# Side-chain swaps in a nanobody against a Hint domain protein

The target is a Hedgehog/Intein (Hint) domain-containing protein from Sphingomonadaceae.

Target sequence: MIGHHIIDIDGCLRATNHSSVSAEDILALGGLATRNLEVWLEIYGESWLLGPLDRVELDADTVAFFRTRAVTPVGFAFNRAERTTIALAA

Starting nanobody, numbered sequentially along the chain: QWQLVESGGGLVQAGGSLRLSCTASGFTFSDRIMGWYRQTAGNEREWVAAISSGGSTSYADSVKGRFTISRDNAKNTVYLQMNSLKPEDTAVYYCAAGRRIRSIYILSSDRWGQGTPVTVSS

Predicted starting complex, target first:
């Protein structure tokens, strides 16, 4: 039996049978799949931007917290790499 | 130094099968989510399959029912069994390992092996 996983998307708890989730999965679970949104993983008050290839492993014993944000159109031709939050090593 | 080394790629006829292997070294393998990605010429990489440290699996819709990911923690190896292959499966296949952010592992796009090419002929 696959264990239930509980996640928080923008303050709303959701259940999923997925053992890992991408940003696309989070948007779908939150009913936001058609929106131009980026997804951030929040841990201990810090946020990490999920890239399109990232997958977050879900733990049956804890709740993972996700926040969606509009992709901010930066008005002077900035690229997407400039919005990437650097993940901390060690 | 960490390493991921893919092997097992090659030329196979449509409908055929192929088993890819990825051997890891330089990091603790058994507690990490592992996965496979692939890339066709001129396109971005795409996720194919993932396996958690506890053995739970997930698959992209395009490969469900045809591909099986598995792991052997004693050998630090993750496998991708590919059955009922289609020409659309032609790609370079890449192994990926999760990185830890605080208490959570993320299968991340910044840690790749060198890839193993798979060609499926019609």
């Amino acid at each position: 039996m696959i264990g239930h996983h509980i996640i928080d998307i923008d303050g709303c708890l959701r259940a999923t049978n997925h053992s890992s989730v991408s940003a696309e999965d989070i948007l779908a679970l939150g009913g936001l799949a058609t929106r131009n949104l980026e997804v951030w993983l929040e841990i201990y008050g810090e946020s990490w931007l999920l890239g399109p290839l990232d997958r977050v492993e879900l733990d049956a014993d804890t709740v993972a917290f996700f926040r969606t944000r509009a992709v901010t159109p930066v008005g002077f031709a900035f690229n997407r790499a400039e919005r990437t939050t650097i993940a901390l090593a060690a | 130094q960490w390493q991921l080394v893919e092997s097992g790629g090659g030329l196979v006829q449509a409908g055929g099968s192929l088993r890819l292997s990825c051997t890891a070294s330089g990091f603790t393998f058994s507690d990490r989510i592992m996965g496979w990605y692939r890339q066709t010429a001129g396109n971005e990489r795409e996720w194919v399959a993932a396996i958690s440290s506890g053995g739970s699996t997930s698959y992209a819709d395009s490969v469900k029912g045809r591909f099986t990911i598995s792991r052997d923690n004693a050998k630090n190896t993750v496998y991708l069994q590919m059955n009922s292959l289609k020409p659309e499966d032609t790609a370079v296949y890449y192994c990926a390992a999760g990185r830890r952010i605080r208490s959570i592992y993320i299968l991340s796009s910044d840690r790749w092996g060198q890839g193993t090419p798979v060609t499926v002929s019609s």

All structures and effects on binding here are computed estimates, presumably reasonable but not measured.

## S103M/Y105N/L107Y

Problem: Does the binder's S103M/Y105N/L107Y variant lose affinity for the target?

Solution: Yes, predicted affinity falls far below that of the parent, here the starting nanobody. In the parent's CDR3 loop, Y105 and L107 form backbone hydrogen bonds with target strand residues E57 and R55, respectively, while S103 grazes target Y44. The candidate has no reliable pose, and no single swap can be blamed.

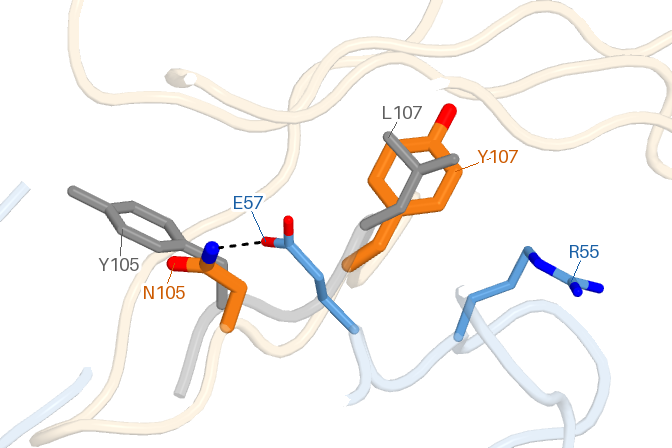
Binder swaps L107Y and Y105N, with old side chains in gray, new ones in orange, and target R55 and E57 in blue. Throughout, dashed lines are the polar contacts of just the one model drawn; the text follows the consensus of the predictions, so the two can differ.

## I106Y

Problem: How does I106Y alter the interaction between binder and target?

Solution: The predicted interaction is greatly diminished. The parent's I106, in CDR3, rests against target L41, D54 and V56. The candidate cannot be placed with confidence, but a plausible inference is that tyrosine is too bulky for this spot.

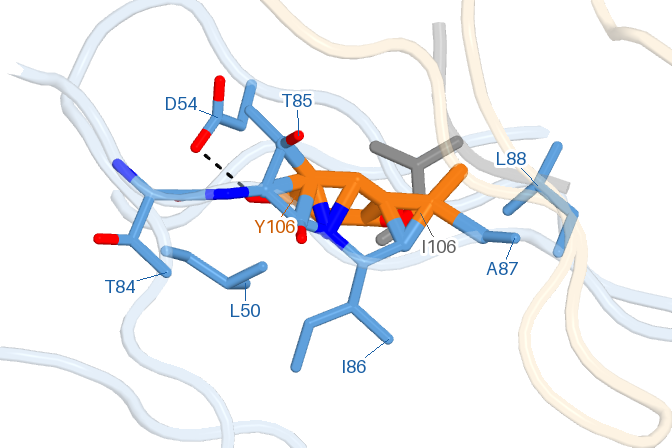
Binder swap I106Y, with target residues including L50, D54 and I86.

## L107K

Problem: Should I prioritize L107K when choosing which binders to make?

Solution: No, deprioritize it; predicted binding falls sharply. Besides pairing backbones with target R55, binder L107 packs against it. Lysine would bring a positive charge beside that arginine, so repulsion is possible, though no dependable pose confirms it.

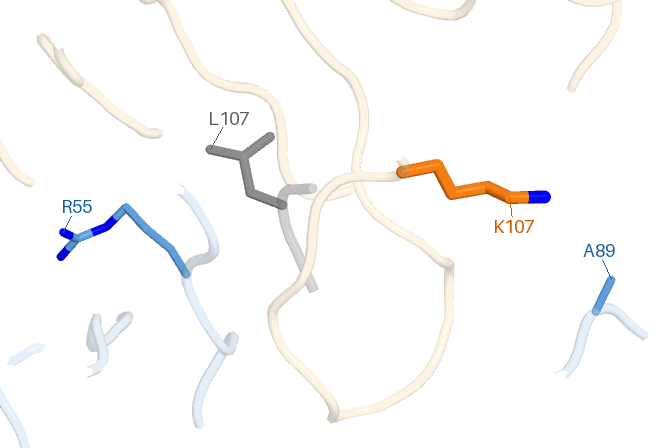
Binder swap L107K overlaid on the parent's pose, with target R55 and A89.

## S56R/S103G/S109Y

Problem: Does the S56R/S103G/S109Y candidate lose affinity?

Solution: Yes, it is predicted to lose affinity. In the parent, S56 in CDR2 and S103 only brush target S19 and Y44, while S109 lies against target L53. Glycine might loosen CDR3, or tyrosine might crowd its neighbours, but the candidate's placement is too uncertain to tell.

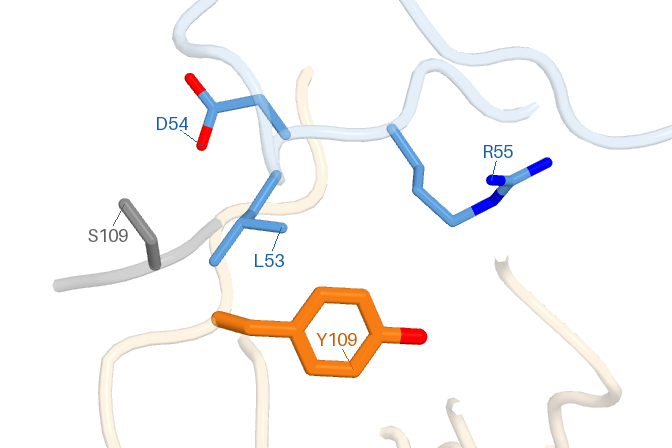
Binder swap S109Y, with target L53, D54 and R55.

## I33Y/S56Y/L107N

Problem: What does I33Y/S56Y/L107N do to the interaction?

Solution: The modelled interaction is much weaker. The parent's I33, in CDR1, leans on target E57, and its L107 on target R55. Enlarging the first and making the second polar may disturb the fit along this strand, but no trustworthy pose emerges, and S56Y could also contribute.

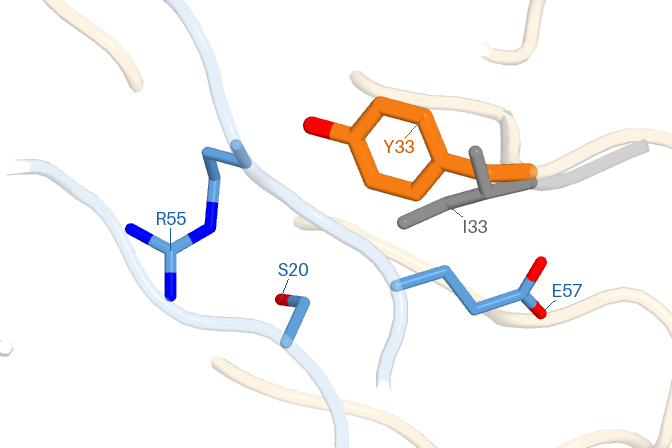
Binder swap I33Y overlaid on the parent's pose, with target S20, R55 and E57.

## L107I

Problem: Is L107I worth prioritizing?

Solution: No, binding is expected to fall. Isoleucine is hydrophobic like leucine but branches closer to the backbone. Although the new contacts are uncertain, the loss suggests that packing against target R55 depends on shape as well as greasiness.

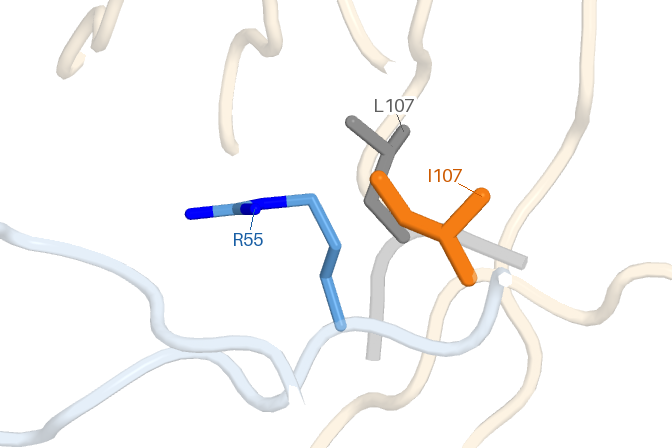
Binder swap L107I, with target R55.

## S58D/S103F/Y105H

Problem: Does S58D/S103F/Y105H cost the binder affinity?

Solution: No, it gains predicted affinity and becomes the parent. Where binder S58 hydrogen-bonds to target S20, D58 bonds across the target loop H18, S19 and S20. Binder F103 turns a glancing contact into packing on target I43 and Y44, and H105 packs on target E57 while keeping the backbone bond.

These gains apparently outweigh the loss of binder S53's bond to target E57 and binder I106's contact with target L41, though no one swap can take the credit.

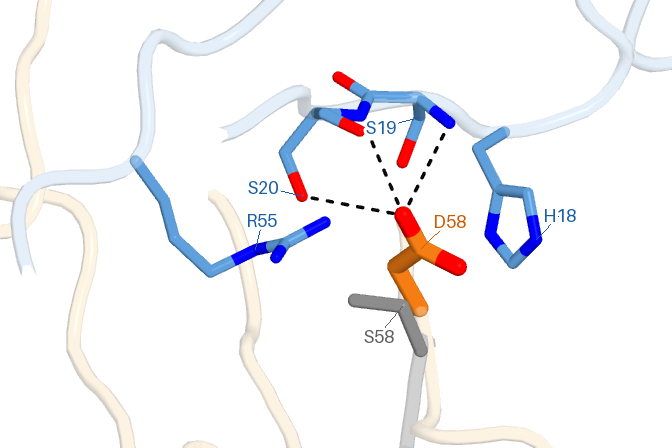
Binder swap S58D, with target H18, S19, S20 and R55.

## S52R/S56R/D58S

Problem: How does S52R/S56R/D58S change the interaction?

Solution: The predicted interaction is enhanced, making this the new parent. Two largely idle CDR2 serines become arginines, each forming a salt bridge with target D59 and a hydrogen bond to the backbone of target L58. Positive charge plausibly suits this acidic loop, although the swaps act together.

Back as serine, binder position 58 trades its bonds around target H18 for a bond to target E57. Binder W47 gains contact with target S20, and binder I106 shifts from target V56 to L41.

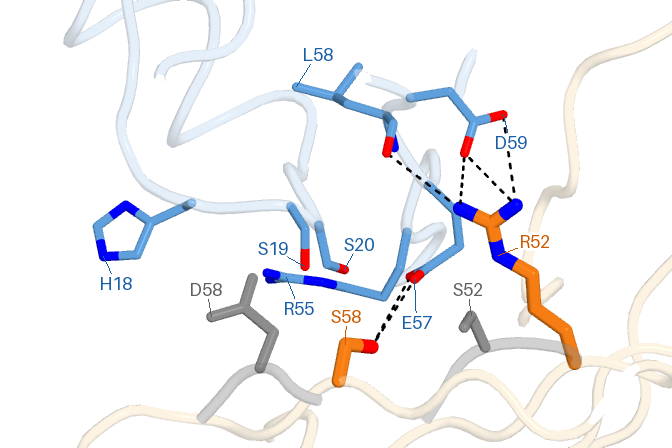
Binder swaps D58S and S52R, with target residues including H18, S20, E57, L58 and D59.

## R102G/H105Y/S109Y

Problem: Should R102G/H105Y/S109Y be high on my list?

Solution: No, computed binding drops steeply. Glycine gives up binder R102's packing on target I43 and Y44 and its salt bridge with target E46, and binder F103 loses target I43. Binder Y109 still meets target L53 but lacks serine's hydrogen bonds to target D54. Binder Y105 keeps histidine's contacts, so the other swaps are the likelier causes.

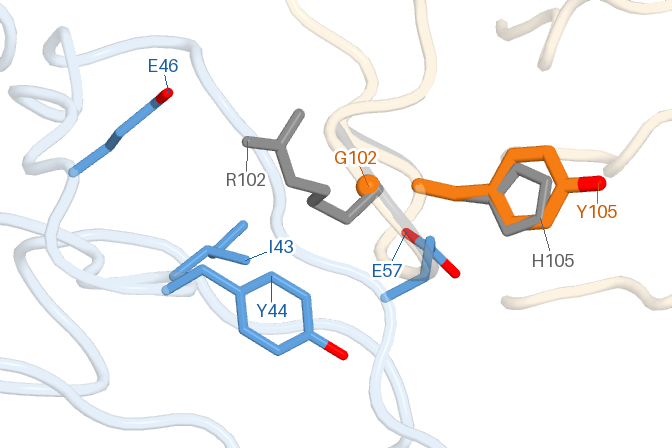
Binder swaps H105Y and R102G, with target I43, Y44, E46 and E57.

## S58N/F103N/L107E

Problem: Does the S58N/F103N/L107E candidate lose affinity?

Solution: Yes, the predicted loss is large. The swaps alter binder residues that bond to target E57, cover target I43 and Y44, and pack on target R55. Glutamate might seem a natural partner for that arginine, but this combination yields no credible pose, perhaps because too much hydrophobic packing disappears.

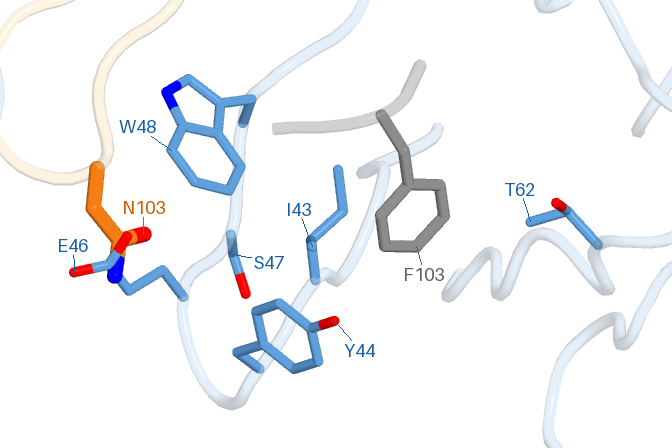
Binder swap F103N overlaid on the parent's pose, with target residues including I43, Y44 and T62.

## R102F/I104L/I106Q

Problem: How does R102F/I104L/I106Q affect the interaction?

Solution: It is predicted to weaken greatly. The parent's R102, I104 and I106 together cover the target's hydrophobic L41, I43 and Y44. Putting polar glutamine there, or removing the salt bridge to target E46, could be costly, but the candidate's binding mode is unresolved.

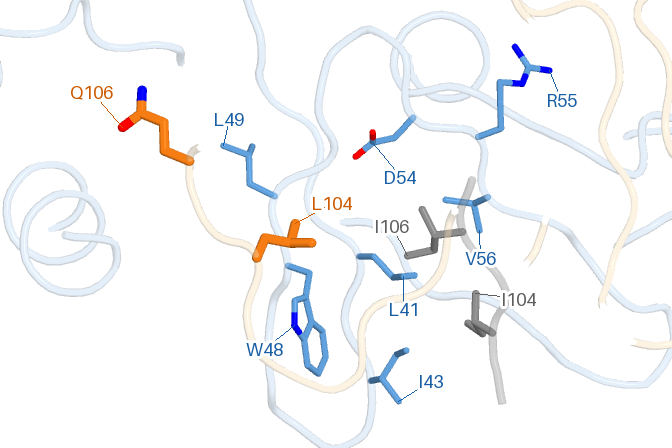
Binder swaps I104L and I106Q overlaid on the parent's pose, with target residues including L41, I43 and D54.

## I33V

Problem: Should I prioritize I33V?

Solution: No, predicted binding falls. Valine is one carbon smaller and scarcely reaches target E57, where isoleucine packs. Binder F103 also loses contact with target I43. The extra reach of isoleucine seems to matter.

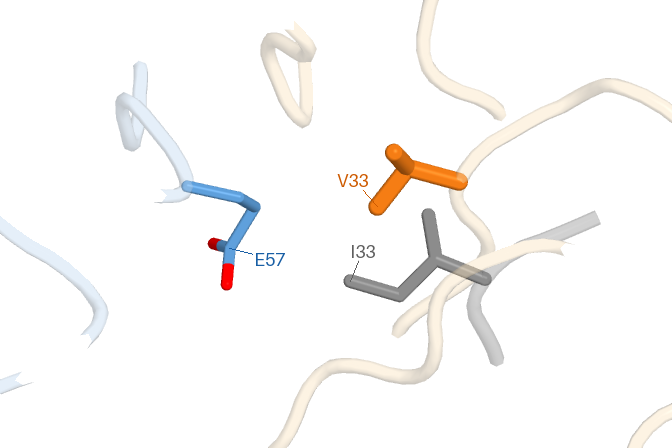
Binder swap I33V, with target E57.

## I33L/R56K/L107H

Problem: Is affinity lost with I33L/R56K/L107H?

Solution: Yes, expected affinity is far lower. Lysine keeps the charge that binder R56 offers target D59, but has fewer hydrogen-bond donors. The other swaps reshape side chains lying against target E57 and R55. With no firm pose, the cause stays open, though the result fits the earlier sensitivity of binder L107.

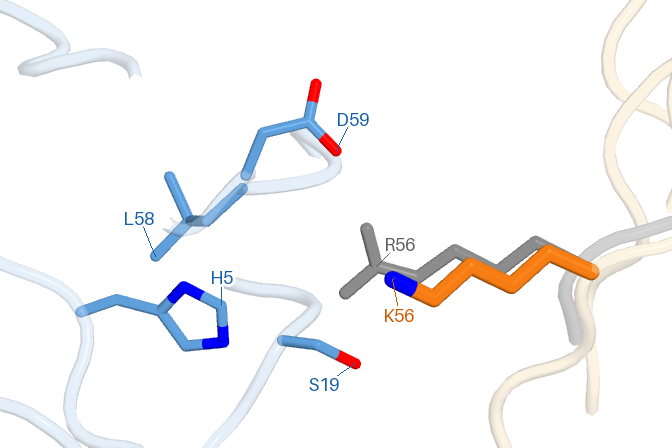
Binder swap R56K overlaid on the parent's pose, with target H5, S19, L58 and D59.

## H105Y

Problem: How does H105Y alone alter the interaction?

Solution: The modelled interaction is enhanced, and this candidate becomes the parent. Both residues pack on target E57 and pair with its backbone, while binder F103 and I106 lose contact with target I43 and D54, respectively. The contacts therefore do not explain the gain. The result does suggest that R102G/H105Y/S109Y suffers from one or both of its other swaps.

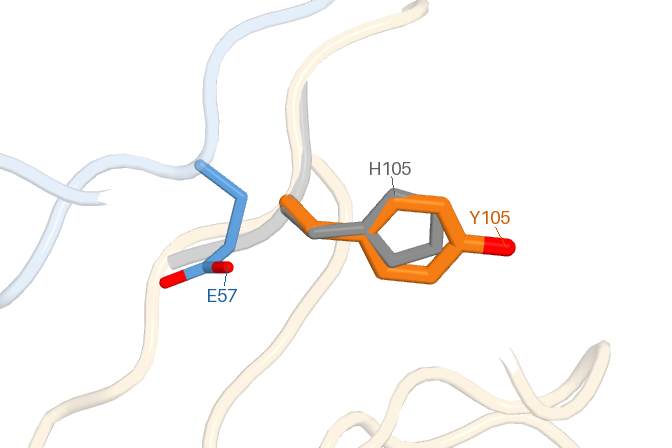
Binder swap H105Y, with target E57.

## R52H/R56M/R99F

Problem: Does R52H/R56M/R99F deserve priority?

Solution: No, computed binding declines. Binder H52 bonds to and packs on target E57, and M56 finds no lasting partner, so the salt bridges to target D59 vanish. In CDR3, R99's packing on target I86 gives way to F99's faint touch on target R83. Either loss could matter.

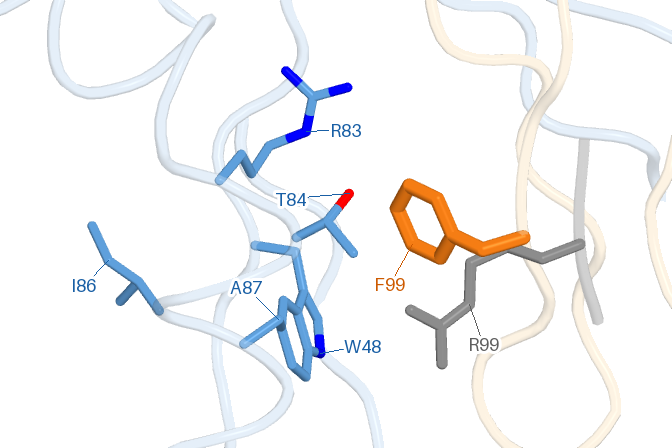
Binder swap R99F, with target residues including W48, R83 and I86.

## R56D/I104W/S108R

Problem: Does the R56D/I104W/S108R candidate lose affinity?

Solution: Yes, predicted affinity drops sharply despite new contacts. Binder W104 keeps target I43 and reaches L58, T62, V63 and A64, but leaves target L41. Binder R108 replaces a hydrogen bond to target D54 with a salt bridge. Meanwhile, binder D56 loses the bridge to target D59 and may repel it. Touching more residues need not mean a better fit.

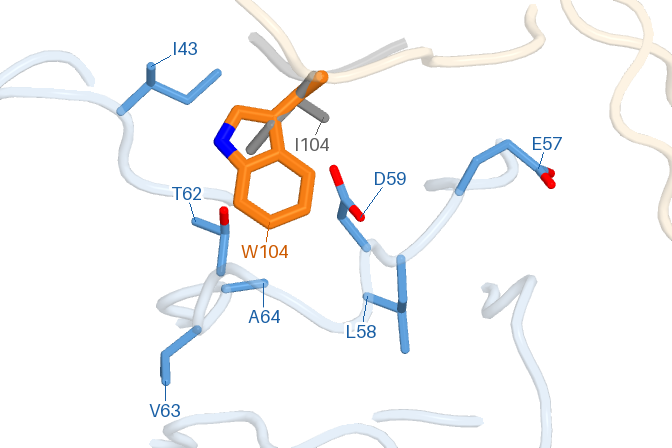
Binder swap I104W, with target residues including I43, L58, T62, V63 and A64.

## R52T

Problem: What effect does R52T have on the interaction?

Solution: The predicted interaction is diminished. Short, neutral threonine only skims target E57, whereas arginine reaches target D59 and the backbone of target L58. This isolated swap supports the inference that binder R52 contributes through its length and charge.

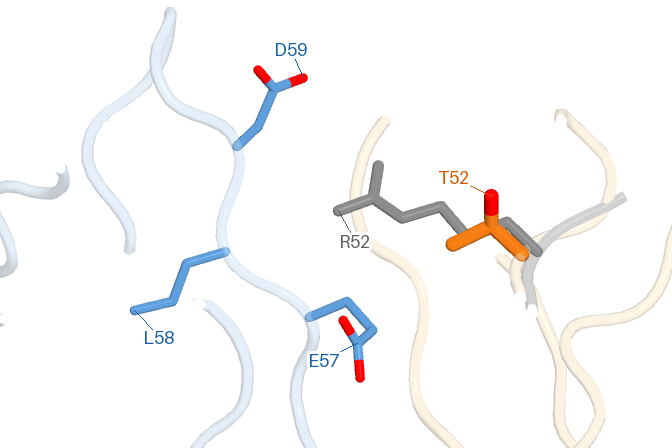
Binder swap R52T, with target E57, L58 and D59.

## R56Y/F103V/I104F

Problem: Should I prioritize R56Y/F103V/I104F?

Solution: No, binding is predicted to fall. Binder Y56 merely brushes target S19, and neither it nor binder R52 now forms a salt bridge with target D59. Binder V103 exchanges target Y44 for D59, while binder F104 exchanges target L41 for T62 and A64. As with tryptophan, an aromatic at binder position 104 accompanies a loss, but both candidates also remove R56.

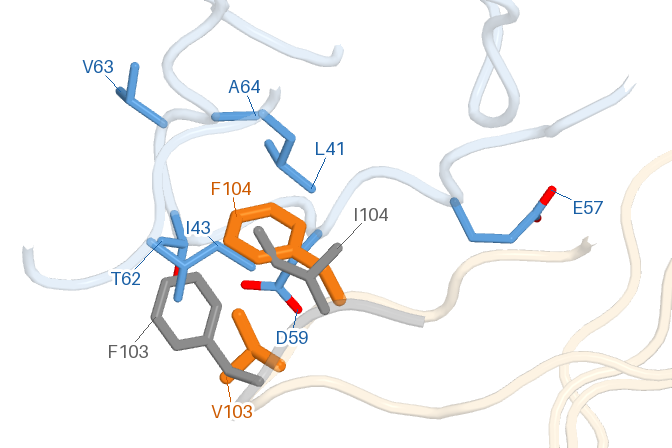
Binder swaps I104F and F103V, with target residues including L41, I43, D59, T62 and A64.

## What this target wants from a binder

The best design overall is the candidate made by H105Y alone: QWQLVESGGGLVQAGGSLRLSCTASGFTFSDRIMGWYRQTAGNEREWVAAIRSGGRTSYADSVKGRFTISRDNAKNTVYLQMNSLKPEDTAVYYCAAGRRIRFIYILSSDRWGQGTPVTVSS

It differs from the start by S52R/S56R/S103F, since positions 58 and 105 return to their starting residues. Its predicted binding is far better than the start's, and its interface is modelled with moderate confidence.

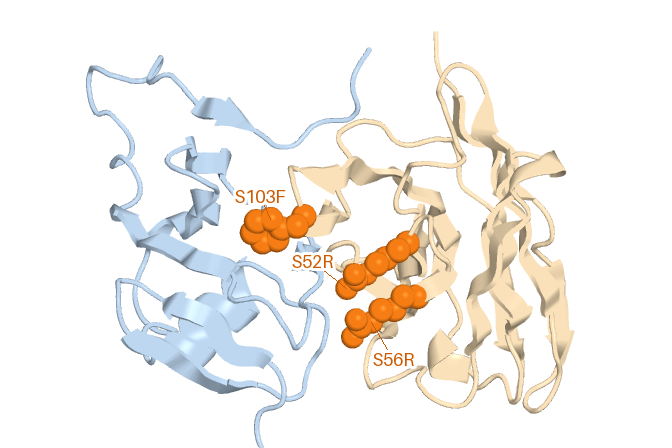
The whole final complex, with the target pale blue, the binder pale orange, and the S52R/S56R/S103F side chains as orange spheres.

The predictions favor a CDR3 that pairs backbones with target E57 and R55, using tyrosine at binder position 105 and leucine at 107. They favor aliphatic I104 and I106 against target L41, with binder I101, R102 and F103 covering the patch around target I43, Y44 and W48. In CDR2, they favor long, positive arginines at 52 and 56 facing target D59. Binder I33 supports the contact with target E57, while framework Y37, R45 and W112 pack around target L53.

The predictions argue against replacing binder L107, even with isoleucine, putting tyrosine at 106, or shortening I33 or R52. Less certainly, because the evidence comes from combined swaps, they also disfavor glycine at 102, aromatics at 104 and negative charge at 56.